The target is a KOW domain-containing protein from Syntrophotalea carbinolica, possibly a single domain of it.

Target sequence: MISPTKEDHDKFYSGKADDRIQFVINDGVRIIRGPNAGKVGAVISLQAVNPETTYLVELGDGSGDIDVPQSNLELIAPPE

Starting minibinder sequence: MSFREIVQEITDILEKVLEEFVLSEESEEELYELLLKYFKEMVKRNGINQPSSTLEKIVKLIVKIYVTFYRQNQ

The two are predicted to dock like this:
Amino acid sequence: MISPTKEDHDKFYSGKADDRIQFVINDGVRIIRGPNAGKVGAVISLQAVNPETTYLVELGDGSGDIDVPQSNLELIAPPE
Amino acid sequence: MSFREIVQEITDILEKVLEEFVLSEESEEELYELLLKYFKEMVKRNGINQPSSTLEKIVKLIVKIYVTFYRQNQ
Repeated sequence: MISPTKEDHDKFYSGKADDRIQFVINDGVRIIRGPNAGKVGAVISLQAVNPETTYLVELGDGSGDIDVPQSNLELIAPPE
Repeated sequence: MSFREIVQEITDILEKVLEEFVLSEESEEELYELLLKYFKEMVKRNGINQPSSTLEKIVKLIVKIYVTFYRQNQ
């Protein structure tokens, strides 16, 4: 696991997604794999960038915040 | 302003402060409180419906991340 650089965080907080960082601040997502599959939430932090980009997701049901790898997420709606 | 635009403004303000000042831990907490107050005001003014706990988490994460980078580059 490799920590994000300042440039990675800048992209995340300014909403500039790219091939490596596909989700950005407050993106609405659904979890599609793992123990939380089917749950929805919002992306609130970039946690790691290698070997796979990982995010902190605030779950919409209020049950807490979890780390989710990028491959386990799909975008459902950008924030308003 | 959209939520994302407000977040970008928060990060812009934070970086301007960090470029000009080296913060103590006490001043970092004061900056967090000021940024959070501003964030809540801007979210309210723009009619955005977000829980206070979400706003607190976001500002706390942003402050911690950017202060850490600026201290390492001193």

Every structure here, and every gain, loss or lack of change, is computed rather than measured.

## Variant 1

What do S2A, I62T and F69Y do to the starting binder, the first baseline? Loop residue S2 has no lasting target contact, while in helix 3, I62 rests on target Y13 and F69 on target T5, K6 and H9.

Prediction: Together they are very harmful. T62 adds a hydrogen bond to target Y13, and Y69 keeps only target K6. A polar group may suit position 62 poorly, though no mutation is tested alone.

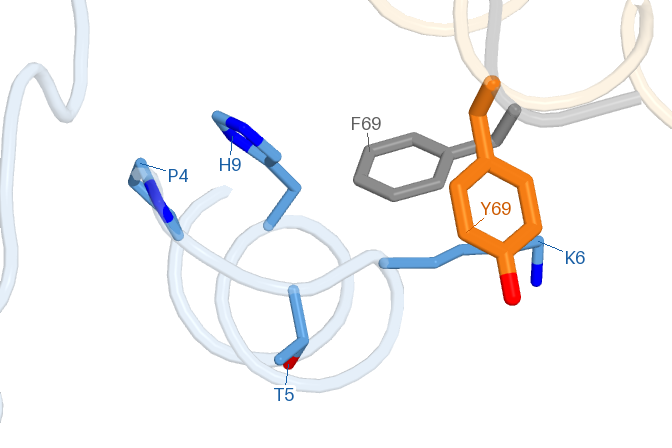
F69Y beside target P4, T5, K6 and H9, with the old side chain gray, the new one orange and target residues blue. Dashes in these pictures mark polar contacts in a single prediction; only those that persist from model to model count as bonds in the text.

## Variant 2

In binder helix 1, V7 touches target Y13 and I25, and E15 forms a salt bridge with target K6 while lying near the like-charged target D10. How do V7L and E15Q fare?

Prediction: The pair is harmful. L7 keeps valine's partners and Q15 hydrogen-bonds to target K6, but binder R4 and T11 lose their contacts with target I25 and Y13, respectively. Crowding by leucine or the missing salt bridge could be responsible.

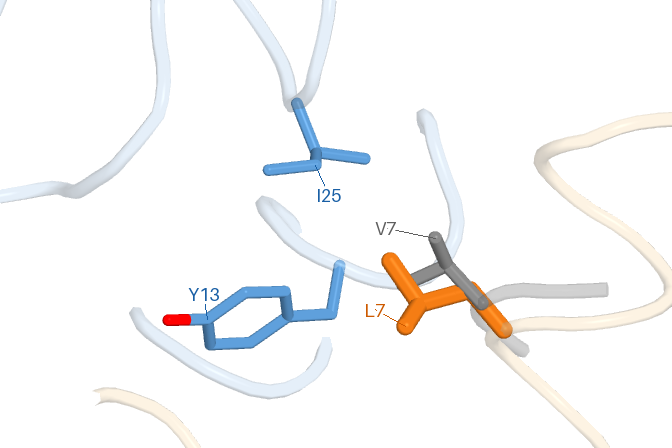
V7L with target Y13 and I25.

## Variant 3

Binder T54, in helix 3, both hydrogen-bonds to target E58 and lies against it. What does T54N do?

Prediction: This mutation is harmful. N54 retains the hydrogen bond without the packing, suggesting that threonine's compact, branched shape fits better here.

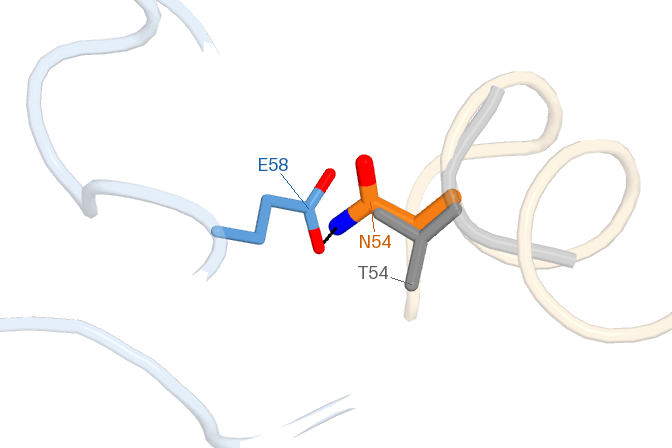
T54N with target E58.

## Variant 4

What follows from V7H, F69M and Y70W? Binder V7 meets target Y13 and I25, binder F69 covers target T5, K6 and H9, and binder Y70 leans on target K6.

Prediction: The combination is very harmful. The binder can no longer be placed reliably on the target, so contacts cannot explain the loss.

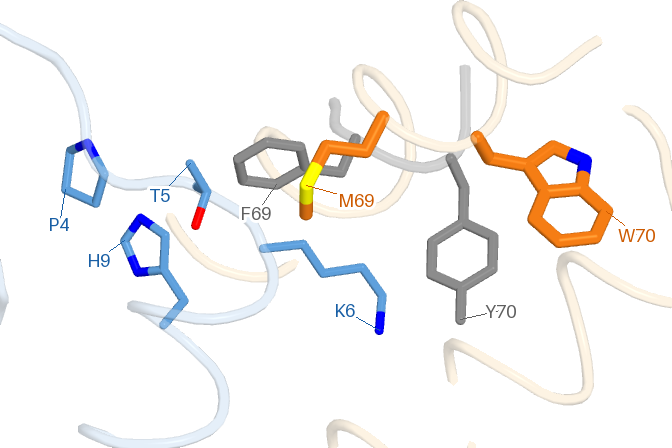
F69M and Y70W with target P4, T5, K6 and H9.

## Variant 5

Binder Y66, in helix 3, touches target K6 and Y13 and hydrogen-bonds to target D10. What if Y66L is combined with V7F, beside target Y13 and I25, and T54K, beside target E58?

Prediction: These mutations are highly harmful, and the binder's placement is uncertain. Leucine cannot make tyrosine's side-chain hydrogen bonds, and the other replacements add bulk, but either explanation is conjecture.

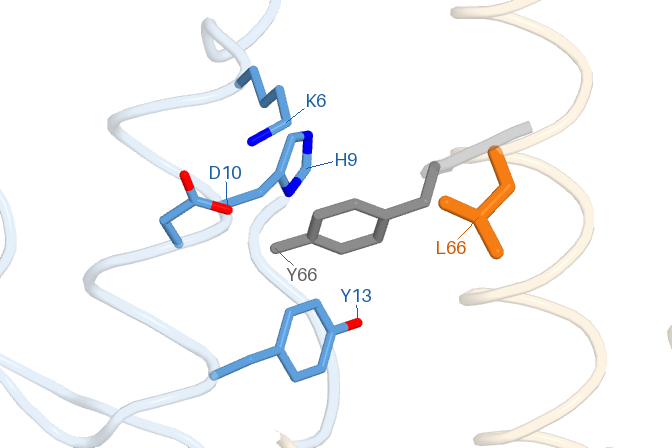
Y66L, laid onto the earlier design's pose, with target K6, H9, D10 and Y13.

## Variant 6

Binder T11, in helix 1, sits against target Y13. What is the effect of T11I?

Prediction: The mutation is helpful and enters the baseline. I11 still meets target Y13, although binder V7 loses touch with target I25. Replacing a hydroxyl with more hydrocarbon probably gives the aromatic ring a better nonpolar partner.

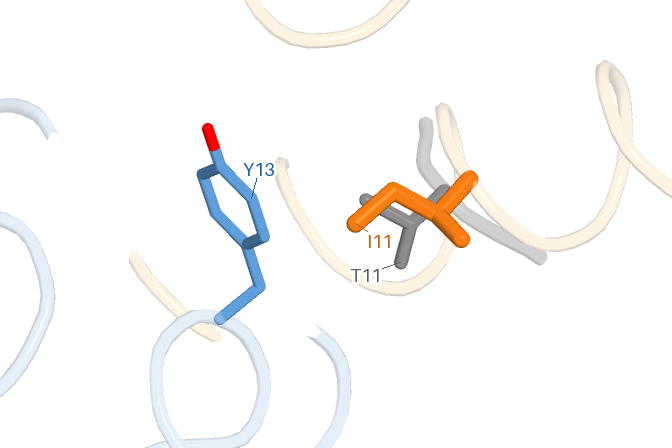
T11I with target Y13.

## Variant 7

Binder K57, in helix 3, lies along target I44 and D65 and forms salt bridges with target E58 and D65. How does K57I compare?

Prediction: It is harmful. I57 touches only target I44. The likely cost is the positive charge that complemented this acidic patch.

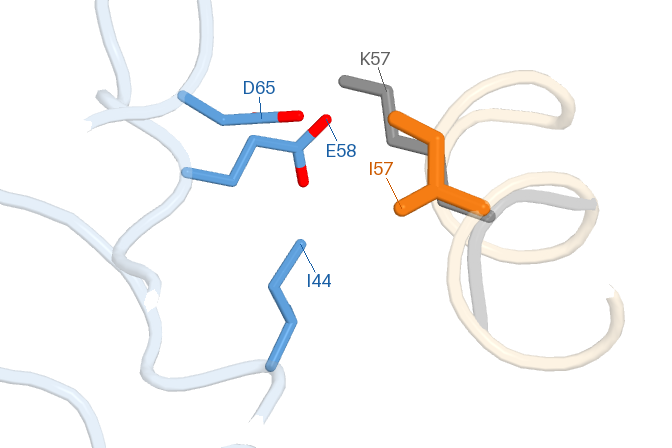
K57I with target I44, E58 and D65.

## Variant 8

What happens with I11T and I65A? Binder I11 contacts target Y13, and binder I65, in helix 3, contacts target H9 and Y13.

Prediction: The pair is very harmful. T11 only grazes target Y13, and A65 keeps just target H9, despite some new packing elsewhere. Undoing T11I probably explains part of the loss, and alanine may be too small for position 65.

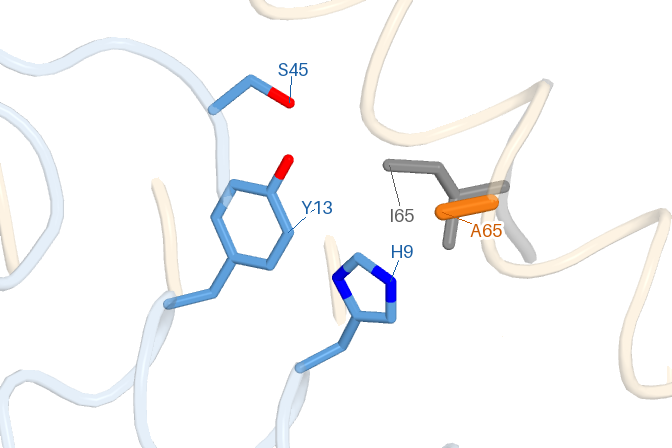
I65A with target H9, Y13 and S45.

## Variant 9

In the baseline's helix 3, L61 only brushes target Y13, I44, S45 and L56, while F69 lies over target T5, K6 and H9. What do L61H and F69L bring?

Prediction: They are helpful, and both join I11 in the baseline. H61 settles against target S45 and L56, while L69 touches only target K6. Histidine's polar ring may suit that partly polar surface, but either mutation could supply the gain.

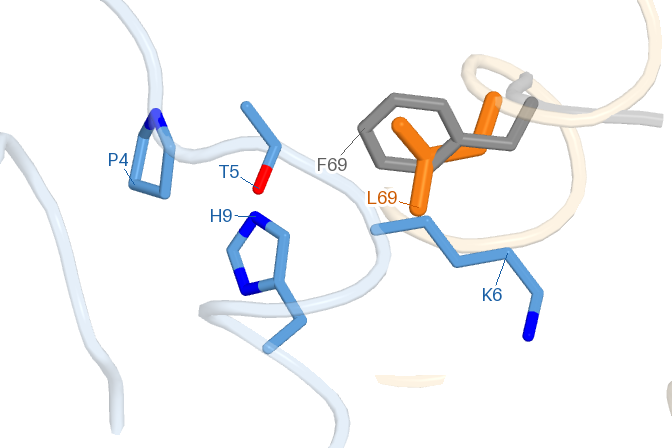
F69L with target P4, T5, K6 and H9.

## Variant 10

Binder I58, in helix 3, nestles against target I25 and I44, and binder L69 against target K6. How do I58W and L69V turn out?

Prediction: Their joint effect is very harmful. W58 additionally reaches target N26 and V69 keeps target K6, but binder T54 stops packing against target E58. Tryptophan may crowd the site, or valine may weaken the helix.

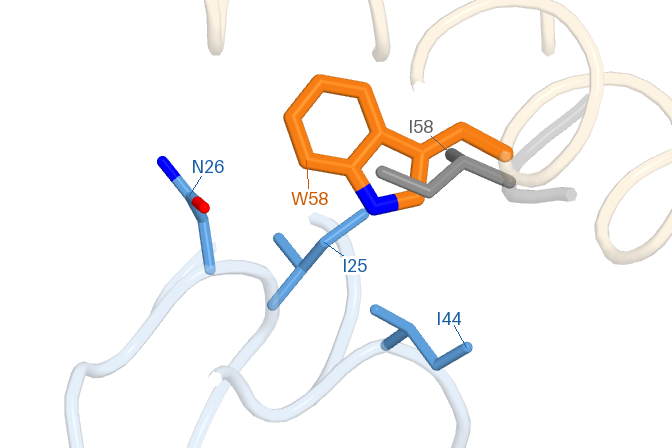
I58W with target I25, N26 and I44.

## Variant 11

What comes of V7T and K57R? Binder V7 now touches only target Y13, and binder K57 lies on target I44 while pairing with target E58 and D65.

Prediction: The two are harmful together. T7 keeps its partner, and R57 preserves the salt bridges and adds packing against target E58. The contacts do not explain the loss, though position 7 may disfavor a hydroxyl.

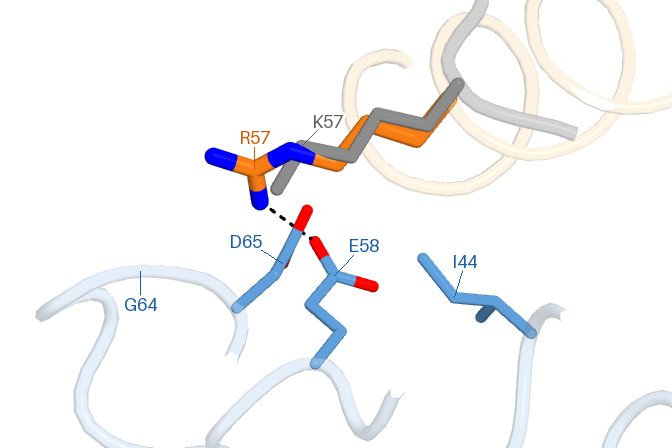
K57R with target I44, E58, G64 and D65.

## Variant 12

Binder F3, in helix 1, touches target N26 and shares a backbone hydrogen bond with target E80. Binder I65 meets target H9 and Y13. What do F3L and I65E do?

Prediction: They are harmless, leaving the design about level, and are not carried forward. L3 keeps target N26. E65 rests on target H9 and hydrogen-bonds to target Y13 and S45, which may offset the cost of placing a charge there.

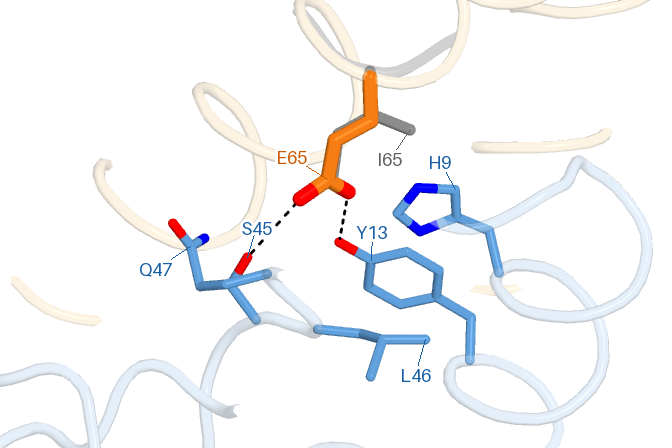
I65E with target H9, Y13, S45, L46 and Q47.

## Variant 13

How does the binder respond to R4E, S53D and Y66M? R4, in helix 1, touches target S14, G15 and P79, and S53, in helix 3, skims target E58. Y66 contacts target H9 and Y13 and hydrogen-bonds to target D10.

Prediction: The set is severely harmful. E4 keeps only target S14, D53 has no stable partner, and M66 merely grazes target K6. Added negative charge near target D27 and E58 may contribute, as may losing tyrosine's contacts.

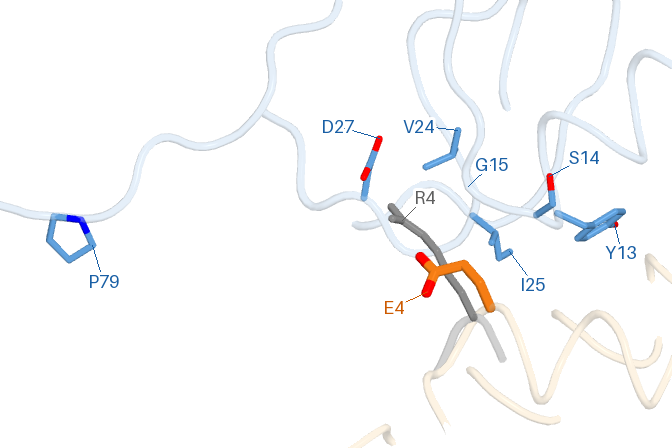
R4E with target Y13, S14, G15, V24, I25, D27 and P79.

## Variant 14

What about R4Y, P51S and I65V? Binder R4 meets target S14, G15 and P79, binder P51 sits in a loop without lasting target contact, and binder I65 touches target H9 and Y13.

Prediction: The trio is helpful and passes into the baseline. Y4 spreads across target S14, G15, V24 and I25, S51 stays free, and V65 keeps target H9. Binder F3 now reaches target I25, and binder S53 hydrogen-bonds to target E58. Tyrosine's ring covering nonpolar surface is a plausible cause, but it is not isolated.

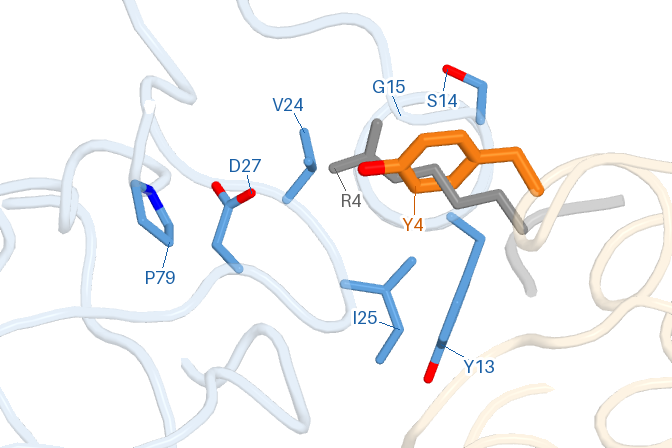
R4Y with target Y13, S14, G15, V24, I25, D27 and P79.

## Variant 15

Binder F3 lies on target I25 and N26, and binder loop residue Q50 hydrogen-bonds to that same N26. Binder Y66 bonds to target D10 and rests on target Y13. What results from F3Y, Q50N and Y66F?

Prediction: These mutations are harmful. Y3 loses target I25, N50 keeps its bond, and F66 retains only target Y13. The missing hydrogen bond to target D10 is a likely contributor, possibly alongside poorer packing at position 3.

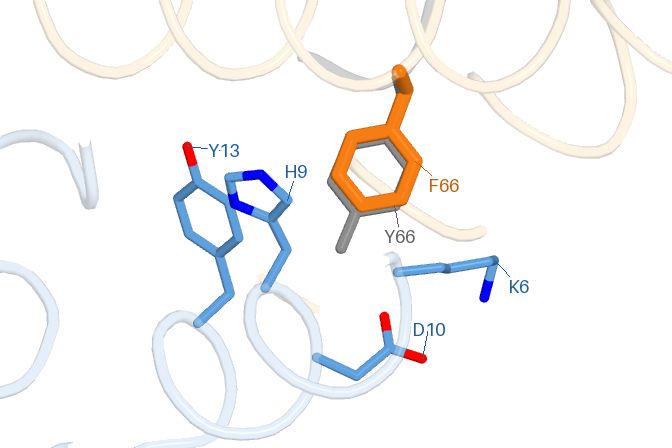
Y66F with target K6, H9, D10 and Y13.

## Variant 16

Binder S53 hydrogen-bonds to target E58. How does S53Y fare?

Prediction: The swap is harmful. Y53 lies against target E58 without the bond, and binder T54 regains its packing there. A bulky aromatic ring may be a poor neighbor for this carboxylate.

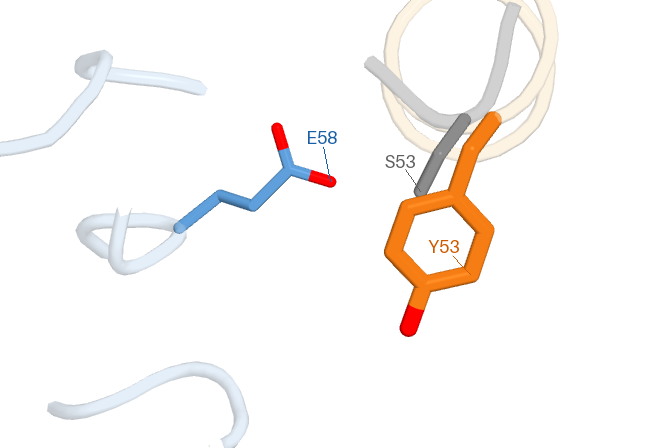
S53Y with target E58.

## Variant 17

What do S24N and S53K change? Binder S24 is a loop residue with no persistent target contact, and binder S53 bonds to target E58.

Prediction: The pair is harmless, making little difference, and the baseline stays. N24 remains free, and K53 scarcely reaches target E58. Serine's hydrogen bond therefore seems dispensable, at least when a flexible, positive side chain replaces it.

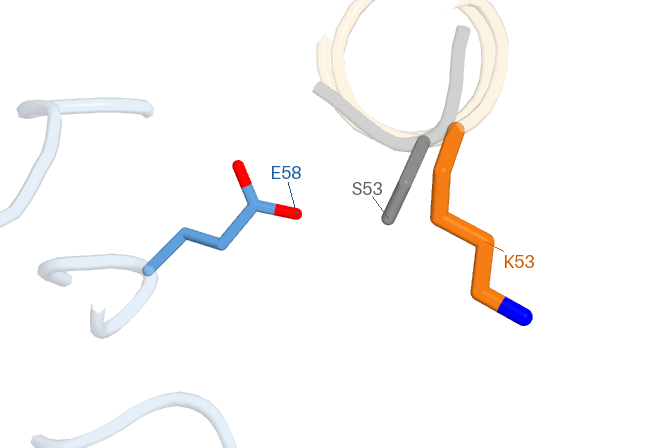
S53K with target E58.

## Variant 18

Binder Y4 covers target S14, G15, V24 and I25, binder S51 has no regular partner, and binder S53 bonds to target E58. What is the effect of Y4R, S51P and S53K?

Prediction: Together they are harmful. R4 forms a salt bridge with target D27 but packs only against target G15. P51 and K53 make no lasting contact, and binder F3 loses target I25. Since S53K is tolerated in variant 17, losing Y4 is the likeliest cause, though a loop effect from P51 remains possible.

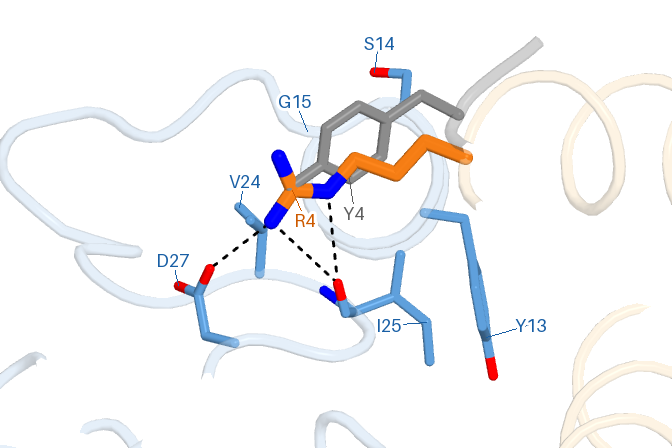
Y4R with target Y13, S14, G15, V24, I25 and D27.

## The final design

The best design is variant 14, which carries R4Y, T11I, P51S, L61H, I65V and F69L. Together these are predicted to be very helpful relative to the start, and the interface is modelled with confidence.

Final sequence: MSFYEIVQEIIDILEKVLEEFVLSEESEEELYELLLKYFKEMVKRNGINQSSSTLEKIVKHIVKVYVTLYRQNQ

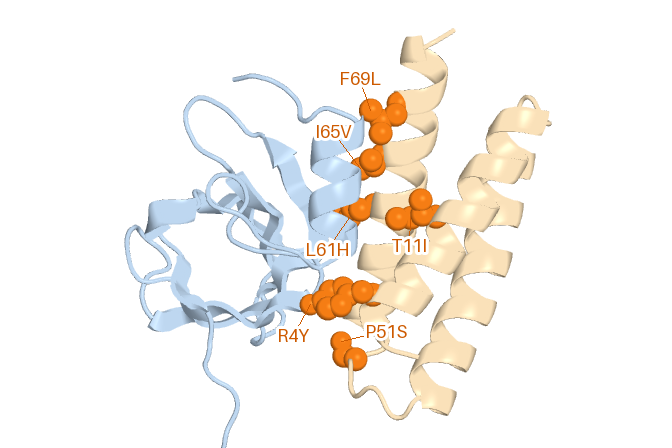
The whole final complex, with the target pale blue, the binder pale orange and side chains that differ from the start as orange spheres.

## What this target wants

The predictions favor nonpolar packing around target Y13, supplied by binder V7, I11, I62 and Y66, with the clearest evidence for isoleucine at 11. Tyrosine at 66 also offers a hydrogen bond to target D10. Around target I25, the favored design uses aromatic F3 and Y4 together with the medium-sized I58.

At target E58 and D65, the predictions favor lysine at binder position 57 and threonine at 54, each supported by a single mutation. Binder H61 against target S45 and L56, V65 against target H9, and L69 and E15 by target K6 round out the interface, though their support comes only from combined mutations.

The predictions argue against removing the charge at binder position 57, or placing asparagine at 54 or tyrosine at 53. Less directly, they disfavor larger or polar residues at 7, tryptophan at 58, threonine at 62, alanine at 65, acids at 4 and 53, and replacing Y66.